# Sequence determinants of an antibody Fv against a PilZ domain-containing protein

The target is a PilZ domain-containing protein, or possibly one domain of it: MDERRDKARHRVLKAGTIEFGGGAIDCTVRNLSDTGAALDVTSPVGIPEHFTLFVQADGTHLSCTVIWRKEKRIGVRFG

The starting antibody Fv is: VH: EVQLVQSGAEVKKPGSSVKVSCKASGGTFRKNFISWVRQAPGQGLEWMGVIHVSTGAPDYAQKFQGRVTITADESTSTAYMELSSLRSEDTAVYYCARAPAGRGPTVLDYWGQGTLVTVSS VL: NFMLTQPHSVSESPGKTVTISCTRSSGSIDSKSVQWYQQRPGSAPTTVIYRGSNRPSGVPDRFSGSIDSSSNSASLTISGLKTEDEADYYCQSSDDLTDFAVFGGGTKLTVL

Residues are numbered sequentially along each chain. All structures and outcomes described here are computational predictions, and none is a laboratory measurement.

The site comprises a target loop, H10 to L13, and strand residues including K14, A15, D26 to T28, R30 and D40, with helical Q56 and A57 at its edge. Heavy-chain F33, V50 and P105 gather around target L13, while heavy-chain H52 and T55 hydrogen-bond to target T28. Salt bridges join heavy-chain R30 to target D26, and heavy-chain D59 to target R11 and R30. Each mutant is made from, and compared with, the best sequence so far, called the working design.

## The helical edge and the strand face

Heavy-chain G102S adds a side chain to a CDR-H3 glycine that only grazes target Q56 and A57. The mutant ranks higher and becomes the working design. Serine makes the same faint contacts, while light-chain D99 gains a salt bridge to target K14. The benefit may be indirect, perhaps through a less flexible loop.

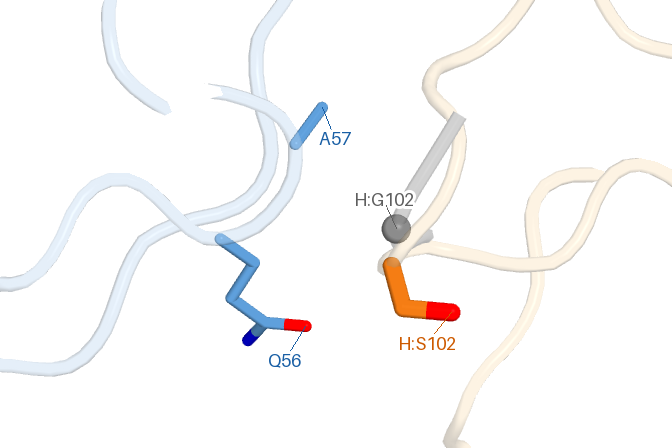
Heavy-chain G102S beside target Q56 and A57, with the old side chain gray, the new one orange and target residues blue. Here and below, any dashes link polar atoms that lie close in one sampled model; the text follows the consensus of the predictions, so the two can differ.

Heavy-chain T55N/R103V is combined with light-chain R51V. The threonine rests on target C27 and bonds to target T28, whereas both arginines merely brush target A57. This mutant scores far below the working design and is set aside. No reliable pose emerges. Loss of the threonine is a plausible cause, but the three mutations cannot be separated.

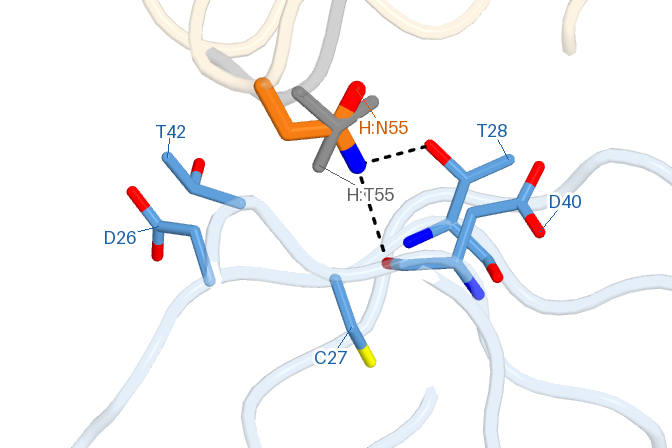
Heavy-chain T55N with target D26, C27, T28, D40 and T42.

Heavy-chain S54A removes the hydroxyl from a CDR-H2 residue lying against target D26. The mutation is predicted to boost binding and is kept. Alanine preserves the contact; elsewhere, heavy-chain Y60 gains a backbone hydrogen bond to target R11 and the light-chain D99 salt bridge disappears. The hydroxyl may have been shedding water without earning a hydrogen bond in return.

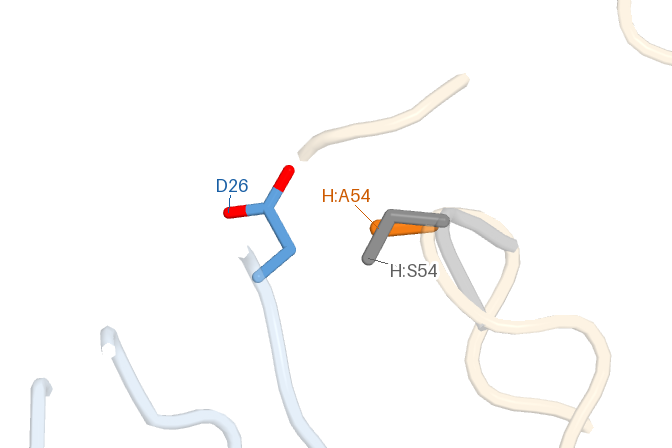
Heavy-chain S54A next to target D26.

Heavy-chain A57G/S102Y/R103Y trims an alanine seated on target T28 and D40 and places tyrosines at two positions that skim the helical edge. It ranks far lower and is discarded. Glycine holds no steady contact and the tyrosines remain peripheral. New interactions elsewhere, including a salt bridge from heavy-chain K31 to target D26, do not compensate. Lost packing and a looser CDR-H2 could be responsible, although the tyrosines may contribute.

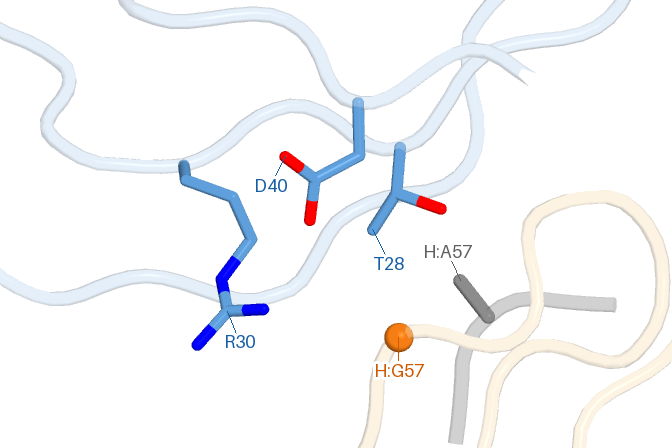
Heavy-chain A57G with target T28, R30 and D40.

## The surface around target L13, A15 and T28

Heavy-chain F33Q substitutes a polar amide for the CDR-H1 ring that covers target L13, K14 and A15. The change is predicted to diminish binding greatly, so phenylalanine stays. The Fv can no longer be placed with confidence, suggesting that this patch needs a broad nonpolar partner.

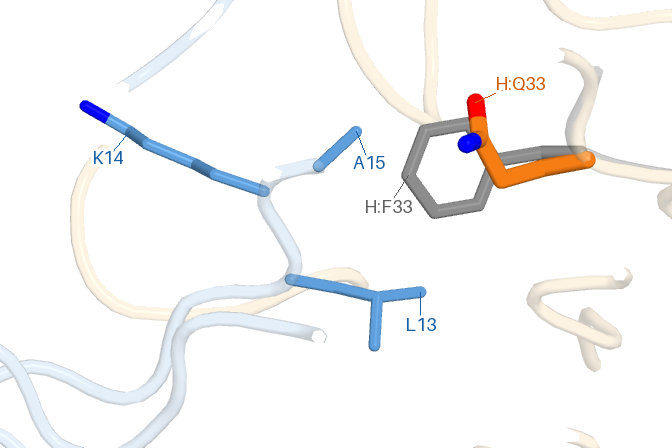
Heavy-chain F33Q, laid onto the earlier design's pose, with target L13, K14 and A15.

Heavy-chain H52L/G104P is paired with light-chain F100R. The histidine contacts target A15 and bonds to target T28, the glycine grazes target A57, and the phenylalanine here lies on target V12 and L13. The combination scores far below the working design and is dropped. It yields no dependable pose. Removing a hydrogen bond, constraining a backbone and adding a charge could each play a part.

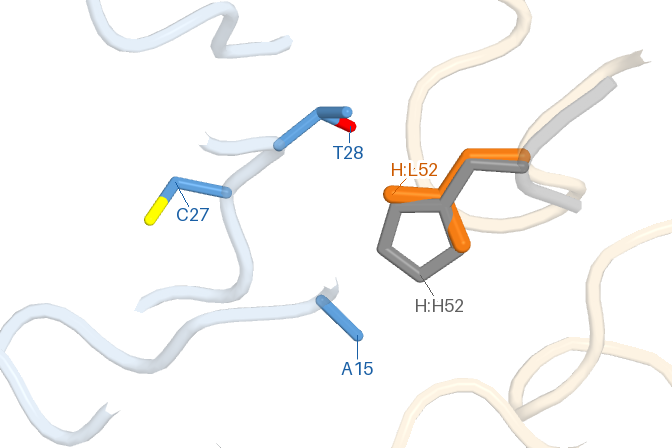
Heavy-chain H52L, superposed on the earlier design's pose, with target A15, C27 and T28.

Heavy-chain T55S retains the hydroxyl but removes the methyl of the threonine that meets target C27 and T28. The mutant ranks far lower, and threonine is retained. The Fv adopts a different pose, leaving serine in faint contact with target V12 and L13. A hydroxyl alone appears insufficient: the methyl probably supplies packing and orients the hydrogen bond.

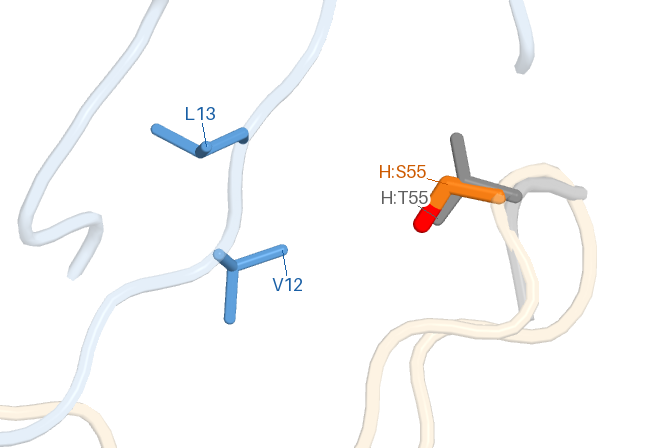
Heavy-chain T55S with target V12 and L13, the old binder laid onto the new pose.

Heavy-chain H52Y enlarges the ring that touches target A15 and bonds to target T28. It is predicted to diminish binding and is not adopted. Tyrosine still meets target A15, but the hydrogen bond is lost, as is that of heavy-chain Y60. Heavy-chain K31 pairs with target D26 and heavy-chain T55 packs against target T28, apparently without making up for histidine's well-placed ring nitrogen.

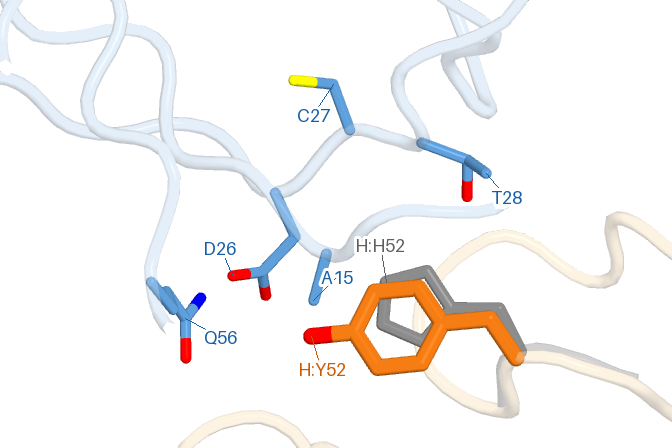
Heavy-chain H52Y among target A15, D26, C27, T28 and Q56.

## The flanks at target R30 and K14

Heavy-chain P58T replaces a CDR-H2 proline that scarcely reaches target R30. This mutant scores above the working design and takes its place. Position 58 now makes a backbone hydrogen bond to target R30; the light-chain D99 salt bridge returns and the heavy-chain Y60 bond is lost. Removing proline frees an amide and relaxes the backbone, which may matter more than the threonine side chain itself.

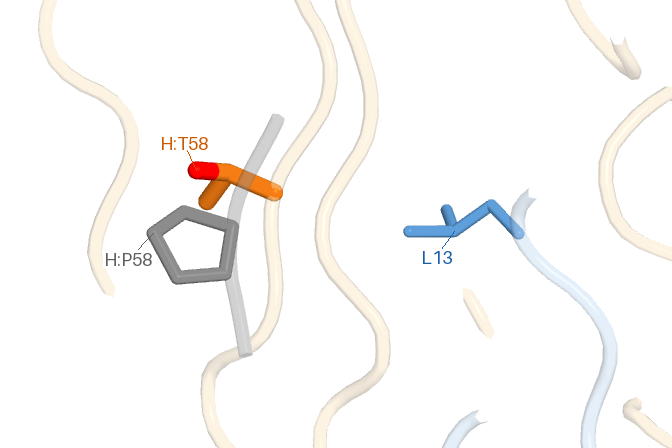
Heavy-chain P58T, shown with target L13.

Heavy-chain G104D introduces an acid where glycine lightly touches target A57. The mutant ranks about level, and glycine remains. Aspartate forms a salt bridge with target K14, but light-chain D99 loses its own, and heavy-chain V50 no longer packs against target L13. One partner for the lysine seems simply to replace another.

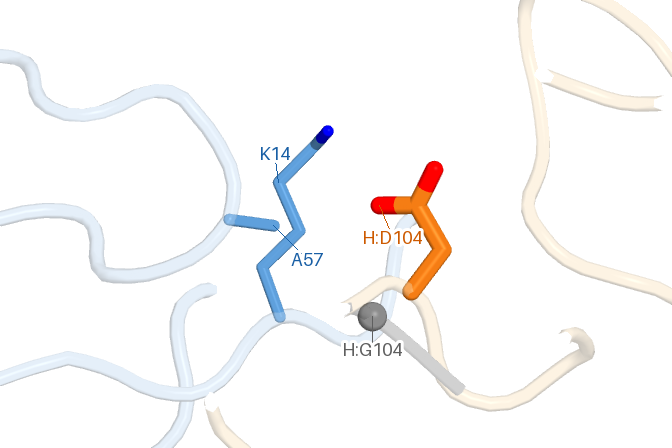
Heavy-chain G104D with target K14 and A57.

Heavy-chain V50A shortens a side chain resting on target L13. Predicted binding is essentially unchanged, and the working design keeps valine. Alanine hardly reaches the leucine, so this contact seems dispensable, perhaps because heavy-chain F33 and P105 also cover it.

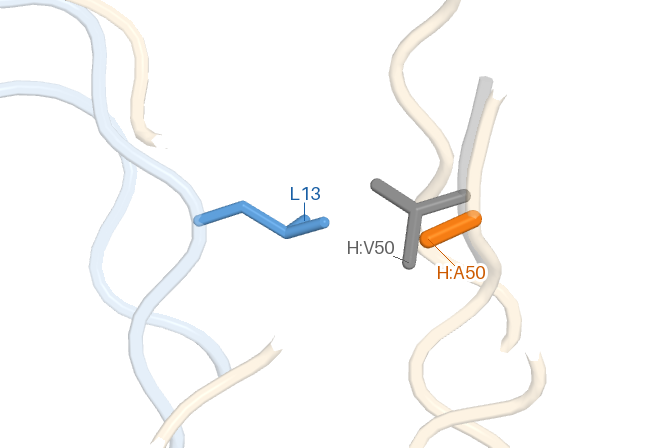
Heavy-chain V50A beside target L13.

## The central strands and their surroundings

Heavy-chain H52F puts a purely nonpolar ring in place of the histidine at target A15 and T28. It scores far below the working design and is rejected. Contact with target A15 survives, but the hydrogen bond does not, and light-chain L97 and D99 lose their interactions with target H10 and K14. As with tyrosine, aromatic packing alone seems inadequate, although the contacts do not clearly explain the larger penalty.

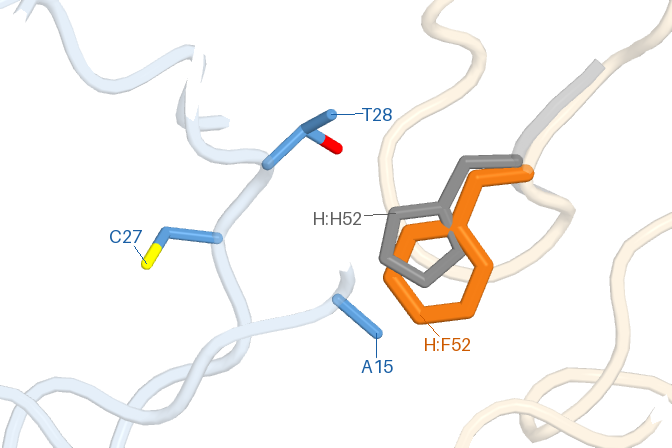
Heavy-chain H52F with target A15, C27 and T28.

Heavy-chain T55F brings a bulky ring to the position that lies on target C27 and bonds to target T28. This is predicted to diminish binding sharply and is not carried forward. No trustworthy pose results. Phenylalanine lacks the hydroxyl and is probably too large for the space.

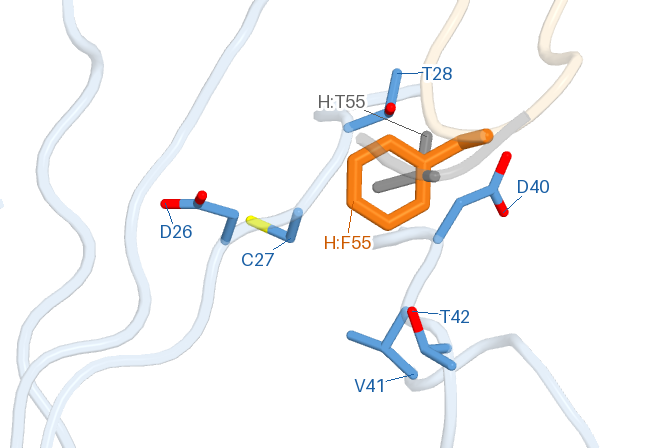
Heavy-chain T55F with target D26 to T28 and D40 to T42.

Heavy-chain S102G restores the original glycine where serine grazes target Q56 and A57. The mutant ranks lower, so serine stays. Local contacts are unchanged, but the light-chain D99 salt bridge is lost, while heavy-chain K31 engages target D26 and light-chain F100 meets target R11. The result agrees with an indirect role for serine in shaping CDR-H3.

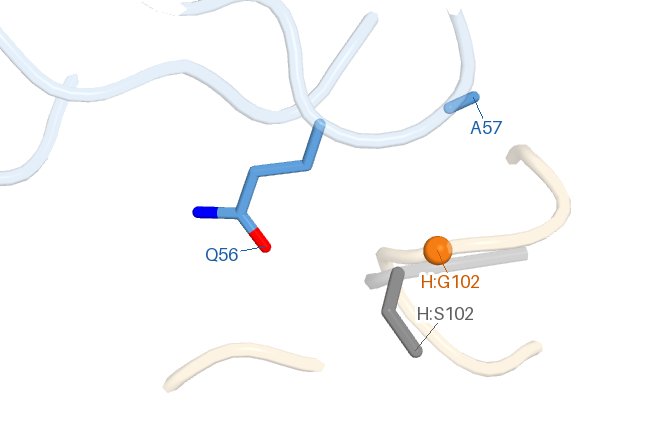
Heavy-chain S102G near target Q56 and A57.

Heavy-chain D59P/G104K is joined by light-chain D99E. The two aspartates form salt bridges with target R11 and K14, respectively, and the glycine skims target A57. Ranking far lower, this mutant is set aside. Its pose is too uncertain to interpret. Proline might distort CDR-H2, lysine might repel target K14, or glutamate might fit poorly, and none is tested alone.

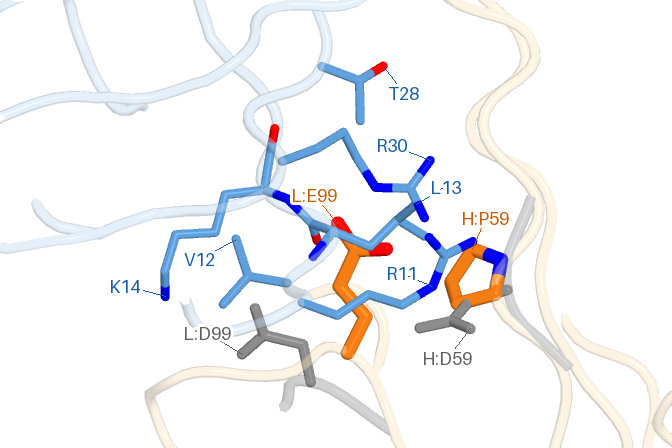
Heavy-chain D59P and light-chain D99E, laid onto the earlier design's pose, with target R11 to K14, T28 and R30.

Heavy-chain A57S/A101N is combined with light-chain F100R. Heavy-chain A57 sits on target T28 and D40, heavy-chain A101 brushes target A15, Q56 and A57, and the phenylalanine now has no steady target contact. The mutant scores above the working design and replaces it. Serine keeps the packing and adds hydrogen bonds to target R30 and D40, asparagine settles against target A15, and light-chain R51 bonds to the backbone of target A57. The new arginine, however, lies near the like charge of target R11, which loses its salt bridge to heavy-chain D59. The added contacts plausibly outweigh these costs, but no single mutation can be credited.

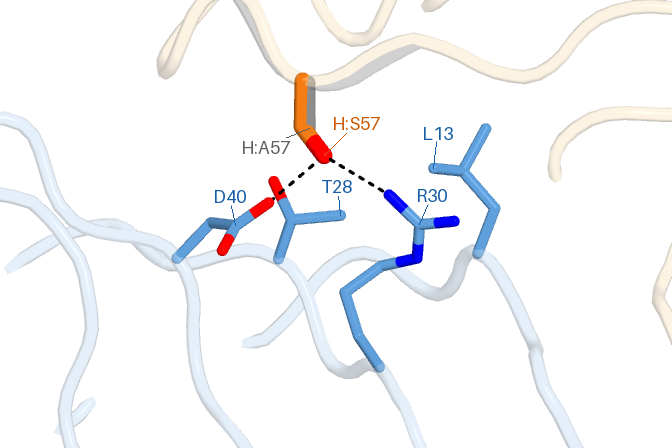
Heavy-chain A57S with target L13, T28, R30 and D40.

## The interface as a whole

The best design carries heavy-chain S54A/A57S/P58T/A101N/G102S and light-chain F100R, and it ranks far higher than the starting Fv.

Its sequence is: VH: EVQLVQSGAEVKKPGSSVKVSCKASGGTFRKNFISWVRQAPGQGLEWMGVIHVATGSTDYAQKFQGRVTITADESTSTAYMELSSLRSEDTAVYYCARAPNSRGPTVLDYWGQGTLVTVSS VL: NFMLTQPHSVSESPGKTVTISCTRSSGSIDSKSVQWYQQRPGSAPTTVIYRGSNRPSGVPDRFSGSIDSSSNSASLTISGLKTEDEADYYCQSSDDLTDRAVFGGGTKLTVL

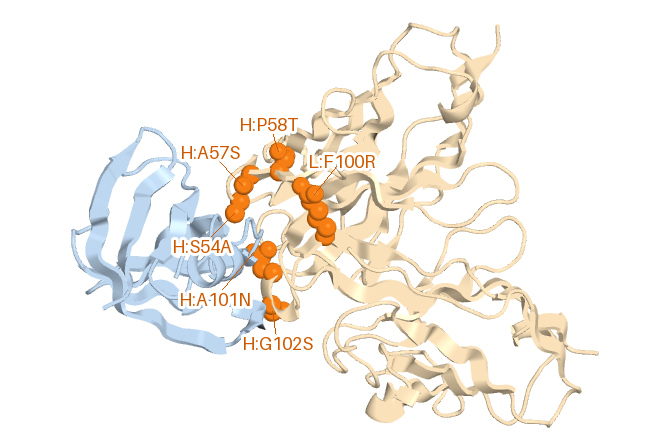
The final complex, with the target pale blue, the binder pale orange and side chains that differ from the start as orange spheres.

The predictions favor an interface carried by three heavy-chain residues: a nonpolar ring, F33, over target L13 to A15; a hydrogen-bonding ring, H52, at target A15 and T28; and a small branched alcohol, T55, at target C27 and T28. Around them, the heavy chain does better with alanine at 54, threonine in place of proline at 58, and serine in place of glycine at 102. A small hydrogen-bonding residue at heavy-chain 57 appears to suit target R30 and D40, although it is supported only in combination with heavy-chain N101 and light-chain R100.

The changes to avoid in the heavy chain are glutamine at 33, larger rings that give up the hydrogen bond at 52, and either trimming or enlarging the threonine at 55. Heavy-chain 50 tolerates alanine and 104 tolerates aspartate, without gain. Salt bridges to target K14 and D26 also arise in lower-ranking mutants, so the predictions favor preserving the close fit around target A15 and T28 over adding charge pairs at its margins.